Q: What is the target, and where does the binder sit?

A: The target is a co-chaperone DjlA N-terminal domain-containing protein from Rhodothermales, and the binder is a nanobody placed against a mostly helical site. The structures are computed, so every effect on binding is a prediction rather than a measurement.

Q: Here are the sequences, each numbered sequentially, without an antibody scheme.

Target: MIERDFLLRQVHQLAQVLAAVIGRRGEGDHVEAEEALAEGLQSTLGVRLDRLRAMSRPEVTALVSEDGAVSAEKAVALADVLSEDAEAEGRVRARWLYEAALAVGGPVPFDVQARLDALPEG

Starting nanobody: QVQLQESGGGLVQAGGSLRLSCAASGSTLGILRTGWYRQAPGKQRELVAHSYSGGNTYYADSVKGRFTISRDNAKNTVYLQMNSLKPEDTAVYYCNAAVLRGPYSIEFYWGQGTQVTVSS

Predicted complex (target, then binder):
């Protein structure tokens, strides 16, 4: 299905963004990590990072919804990326996205609750 | 796919030291980052330290200068040396690894946790 293929490409792109951010952080390249985060979100979702950090819960939930229904895979993938944001506002959105994925009631990775619990404060 | 086994927890007096170990086994190729988190009763799990495969480290402010994360790549093991322990460090300590699985997947693995209790 075209819709499934598109969703998988976005989920895969978000995983690549996450790997790039973690890699840049691991080299001490914090500015480059922020650039990788921002560029990856723009390229994958068409959203600037500063806009995403300001979104309401319904707005950020809509980014990961298809036809009014949350895609748990996309929600978890985006939450994983935003959990690496150096700014607390990105991590707040990661929390909301993990919560949204858990609320769907479908299959999610076993450890999503643990990822949610591990989000840094401030 | 990856199993993480923590060890080294226990009861220790304030001011004492402990060394935690996190041994990784299984399909350990692709580990990007290994870290320690802790959770005290009634509190959220919090990040303590990360060790990145690229060499960098990170510490939470509450443990800087007292805790040191290190690794032994030959043993696939990450250590957390905890010095000058305080009662506030009492928690279950969990090991976590972020692992790249091919070009399209990041997986996270958690250990079962090891209890650290610091008495006054």
């Amino acid at each position: 299905m075209i819709e499934r293929d598109f969703l998988l490409r976005q989920v895969h792109q978000l995983a690549q963004v996450l790997a790039a951010v973690i890699g840049r952080r691991g080299e001490g390249d914090h500015v480059e990590a922020e650039e990788a985060l921002a560029e990856g979100l723009q390229s994958t979702l068409g959203v600037r990072l500063d806009r995403l950090r300001a979104m309401s819960r319904p707005e950020v939930t809509a980014l990961v919804s298809e036809d009014g229904a949350v895609s748990a895979e996309k929600a978890v993938a985006l939450a994983d990326v935003l959990s690496e944001d150096a700014e607390a506002e990105g991590r707040v959105r990661a929390r909301w996205l993990y919560e949204a994925a858990l609320a769907v009631g479908g299959p999610v990775p076993f450890d999503v609750q643990a990822r949610l619990d591990a989000l840094p404060e401030g | 796919q990856v199993q993480l086994q923590e060890s080294g927890g226990g009861l220790v007096q304030a001011g004492g030291s402990l060394r935690l170990s996190c041994a990784a086994s299984g399909s350990t190729l692709g580990i990007l980052r290994t870290g320690w988190y802790r959770q005290a009763p009634g509190k959220q799990r919090e990040l303590v330290a990360h060790s990145y495969s690229g060499g960098n480290t990170y510490y939470a402010d509450s443990v800087k200068g007292r805790f040191t994360i290190s690794r032994d790549n030959a043993k696939n093991t990450v250590y957390l040396q905890m010095n000058s322990l305080k009662p506030e460090d009492t928690a279950v300590y969990y090991c976590n690894a972020a692992v790249l699985r091919g070009p399209y997947s990041i997986e996270f693995y958690w250990g079962q946790g090891t209890q650290v209790t610091v008495s006054s």

How do they meet?

A: The nanobody's CDR1 and CDR3 cover a nonpolar patch formed by target A15, L18, A19 and I22. CDR2 lies beside target R25 and G26, while the framework reaches D111 through A118.

Q: What happens with the nanobody substitutions A98V and L100F?

A: This variant outperforms the start in silico and becomes the working design. In CDR3, F100 rests against target A19, which leucine only grazed, while position 98 still just brushes target I22. Better nonpolar coverage by the ring is a plausible reason, though neither substitution is tested alone.

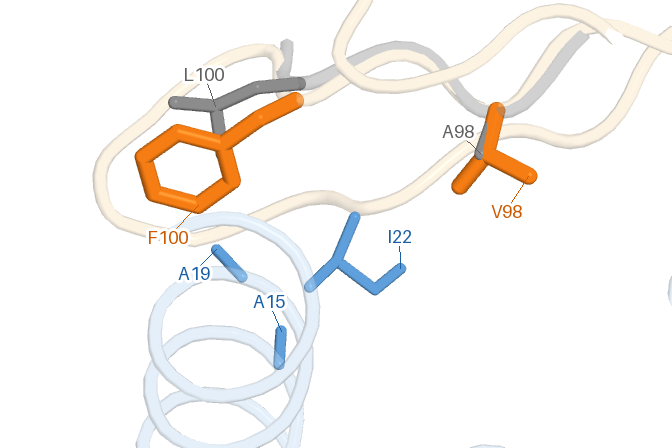
L100F and A98V near target A15, A19 and I22, with old side chains gray, new ones orange and target residues blue. Each close-up shows one of several predicted models, with close polar atoms joined by dashes; the discussion ignores those that don't recur across predictions.

Q: And G55V with Y104L?

A: It underperforms badly and is dropped. Beforehand, G55 in CDR2 makes a backbone hydrogen bond with target G26, and Y104 in CDR3 leans on target H12. The variant has no reliable placement, so its contacts are unknown.

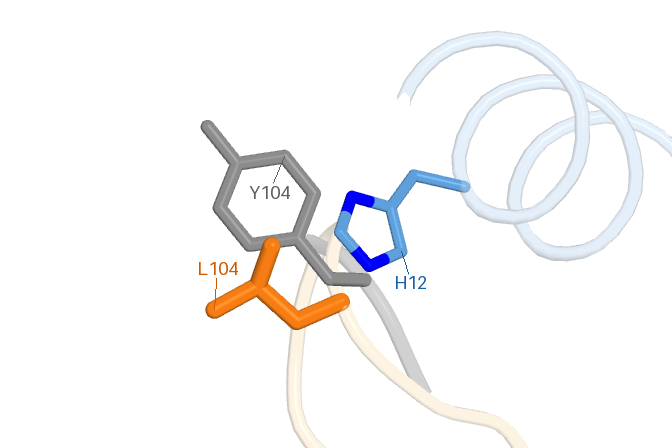
Y104L beside target H12.

Q: How about G54E and F108Y?

A: The pair outperforms the working design and is kept. In CDR2, E54 lies against target G23, G26 and E27, where glycine made little contact. Y108 in CDR3 retains the contacts with target D80 and R115, charged neighbors that may suit its hydroxyl. Framework R45 also gains target A118. Together these apparently outweigh E54's like charge near E27 and the loss of G55's backbone bond.

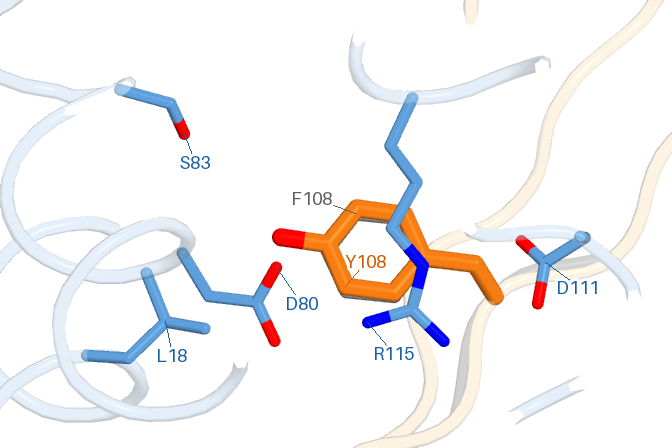
F108Y among target L18, D80, S83, D111 and R115.

Q: What do V98L and I106F do?

A: They underperform by a wide margin. L98 meets target I22 more fully, and F106 in CDR3 touches target A15, L18 and A19 as isoleucine did. However, binder R33, R45 and Y108 lose their packing against I22, A118 and D80, respectively. The added bulk may prop the surfaces apart.

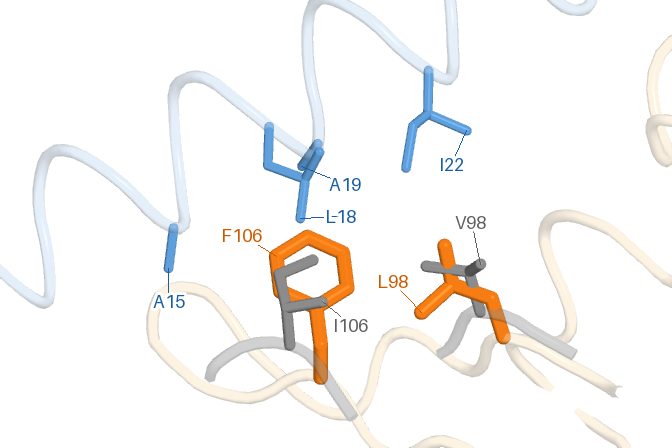
I106F and V98L with target A15, L18, A19 and I22.

Q: What about P103V with Y104F?

A: Performance is about level, so the working design stays. V103 makes a backbone hydrogen bond to target Q16, which proline only skimmed, and binder F100 gains target A15. F104 keeps target H12 but loses Q16, so gains and losses may cancel.

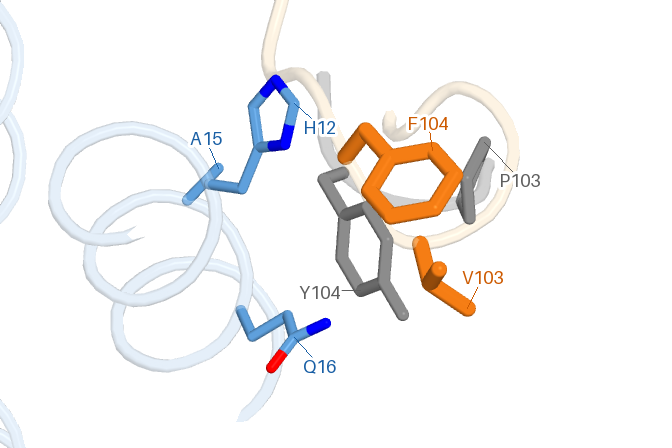
Y104F and P103V near target H12, A15 and Q16.

Q: And Y52E with E54R, both in CDR2?

A: This variant greatly underperforms in silico. E52 keeps tyrosine's neighbors, adding a salt bridge to target R25 and a hydrogen bond to G26's backbone. R54 bridges to target E27 but loses G23, and binder R33 ends up near the like-charged R25. Salt bridges must pay for displacing water, and these may not compensate for a lost aromatic surface.

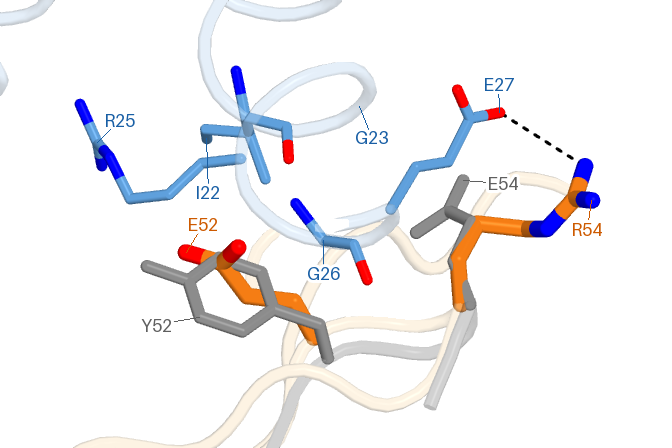
Y52E and E54R with target I22, G23, R25, G26 and E27.

Q: How do R33E and P103T fare?

A: They underperform severely, leaving no trustworthy binding geometry. R33 in CDR1 had rested on target I22 and formed a salt bridge with E84, whereas P103 hardly touched target Q16. Charge reversal facing E84 is the likelier cause, though it is not isolated.

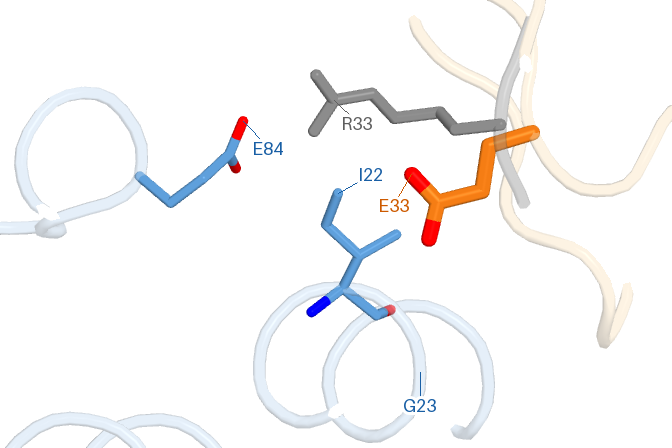
R33E overlaid on the earlier pose, near target I22, G23 and E84.

Q: What comes of E54N and I106V?

A: The variant underperforms heavily. N54 trades glutamate's packing for a hydrogen bond to target G26's backbone. Binder N56 gains a similar bond but loses its earlier contacts with R25 and G26. The shorter V106 also loses target A19, so either region could be responsible.

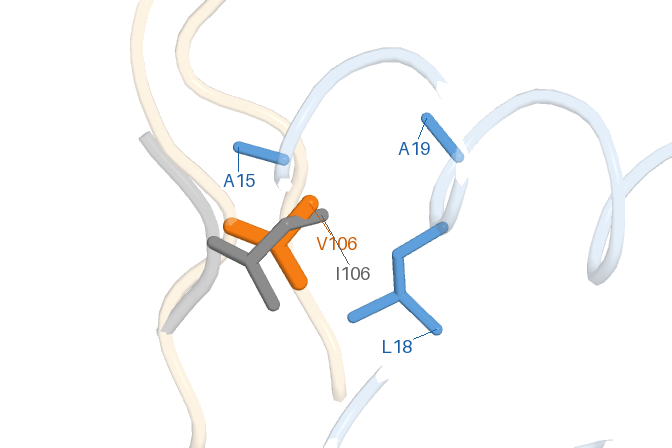
I106V beside target A15, L18 and A19.

Q: And Y52V with G55L?

A: It underperforms sharply and cannot be placed with confidence. The ring that covered target I22, R25 and G26 is gone, and leucine replaces a glycine skirting G26. Lost packing and a distorted CDR2 are both possible.

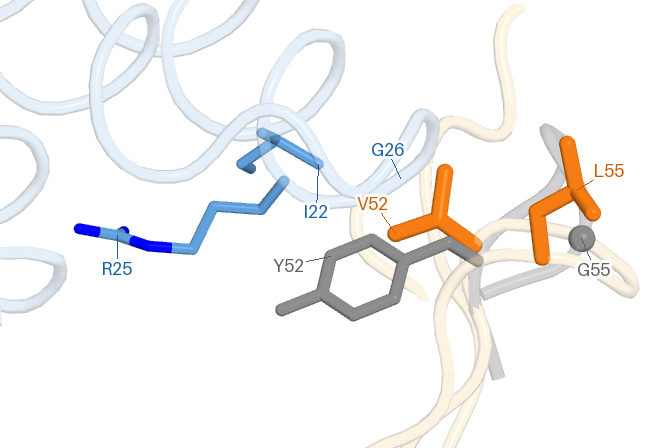
Y52V and G55L overlaid on the earlier pose, near target I22, R25 and G26.

Q: What if G55L comes with Y108F?

A: That also underperforms greatly, again with no dependable pose. Phenylalanine at 108 met target D80 and R115 in earlier designs, so suspicion falls on G55L. Every variant replacing G55 loses its placement, suggesting that the loop needs glycine's small size or backbone freedom beside target G26.

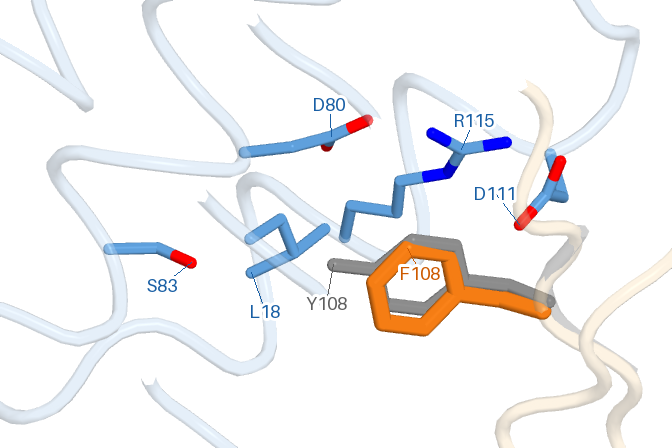
Y108F overlaid on the earlier pose, near target L18, D80 and R115.

Q: How about N56G and P103G?

A: This variant outperforms the working design in silico and replaces it. G56 in CDR2 keeps the backbone bond to target G26, giving up asparagine's packing there and its bond to R25. G103 gains a backbone bond to target Q16, perhaps because glycine is more flexible than proline and has an amide hydrogen. Binder F100 picks up target A15, while I106 loses A19. Either substitution could supply the benefit.

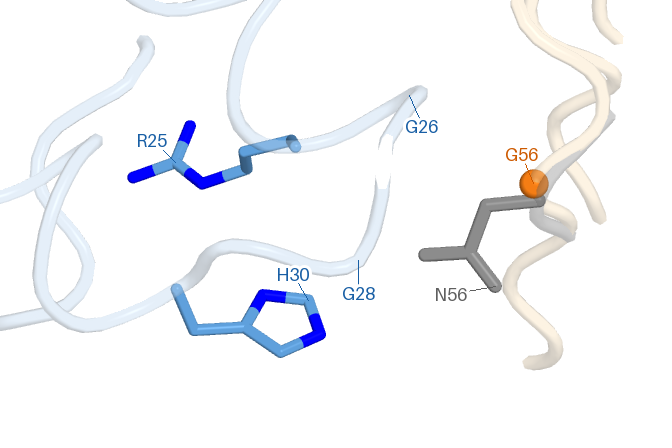
N56G near target R25, G26, G28 and H30.

Q: What about S53A and S105T?

A: They make no appreciable difference and are not kept. Position 53 in CDR2 has no consistent target contact either way, and 105 in CDR3 only grazes target A15 before and after.

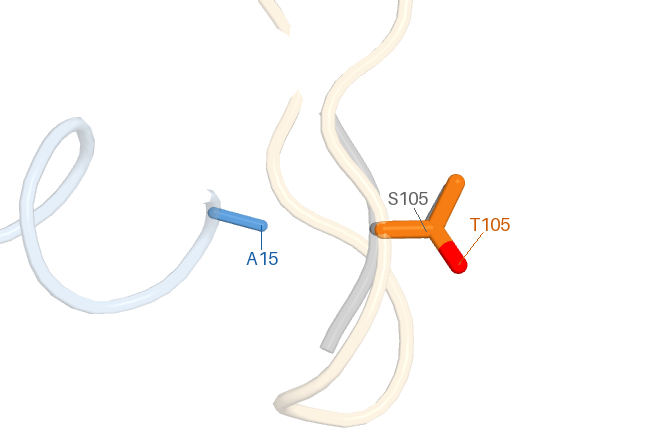
S105T beside target A15.

Q: And F100I with Y108N?

A: The pair underperforms by a long way. F100 covered target A15, Q16 and A19, whereas isoleucine scarcely reaches the alanines. N108 keeps target R115 but loses D80. Removing both rings probably leaves CDR3 fitting too loosely.

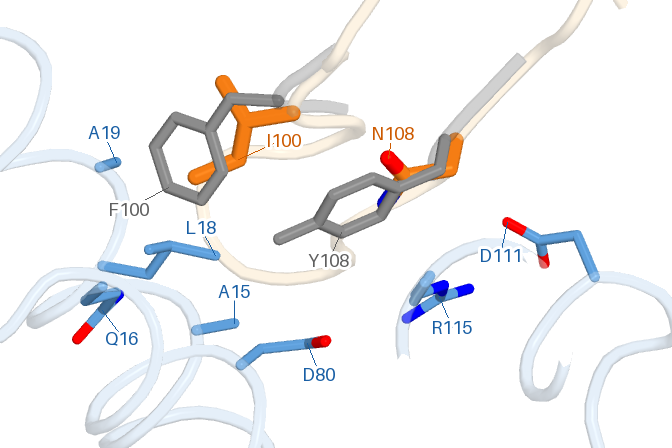
Y108N and F100I with target A15, Q16, A19, D80 and R115.

Q: What do G103Y and Y104H give?

A: This variant underperforms, though less drastically. H104 keeps target H12 and adds packing and a hydrogen bond with Q16. Y103 loses the backbone bond to Q16 and merely brushes H12, which may cost more than histidine adds.

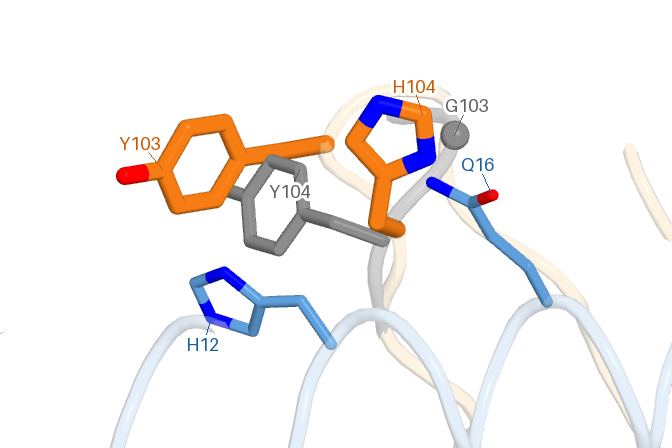
Y104H and G103Y near target H12 and Q16.

Q: And I106L with Y108W?

A: It greatly underperforms in silico. L106 still meets target A15 and L18, but W108 loses target D80 while keeping R115, and binder E54 loses target G23. Tryptophan's size or leucine's different branching may shift the fit.

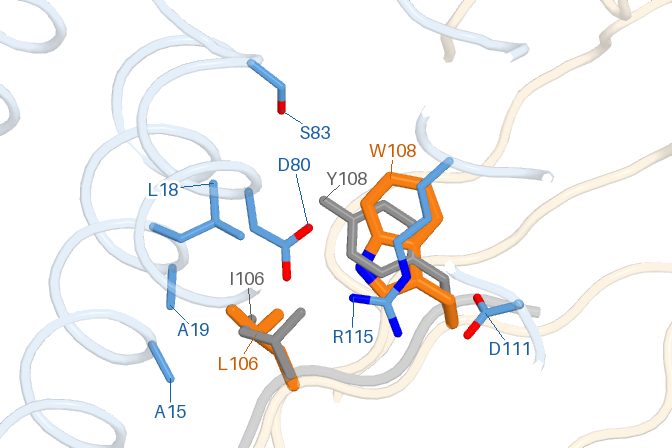
I106L and Y108W with target A15, L18, A19, D80 and R115.

Q: Which design comes out best overall?

A: The one carrying G54E, N56G, A98V, L100F, P103G and F108Y. It far outperforms the start in silico, with a confidently predicted interface.

Its sequence: QVQLQESGGGLVQAGGSLRLSCAASGSTLGILRTGWYRQAPGKQRELVAHSYSEGGTYYADSVKGRFTISRDNAKNTVYLQMNSLKPEDTAVYYCNAVVFRGGYSIEYYWGQGTQVTVSS

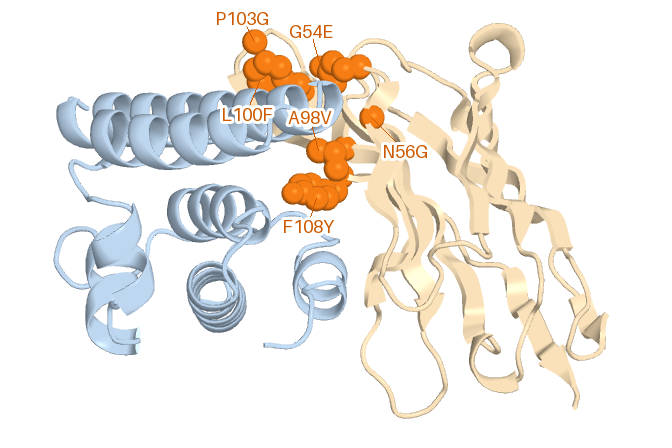
The whole final complex, with the target pale blue, the binder pale orange and side chains that differ from the start as orange spheres.

Q: So what does this target want from a binder?

A: The predictions favor closely fitted nonpolar side chains over target A15, L18, A19 and I22, supplied by binder L32, F100 and I106. They also favor aromatic rings around that patch: Y52 against target I22 and R25, Y108 against D80 and R115, and framework W110 against D111, A114 and A118, though L32 and W110 are never varied. Positive R33 complements target E84, E54 lies along target G23 to E27, and glycines at 56 and 103 make backbone bonds to G26 and Q16.

They disfavor replacing G55, reversing R33's charge, removing the rings at 52, 100 or 108, enlarging 108, or reshaping I106. Extra salt bridges do not guarantee better predicted binding. Since all substitutions come in pairs, each single-position preference remains an inference.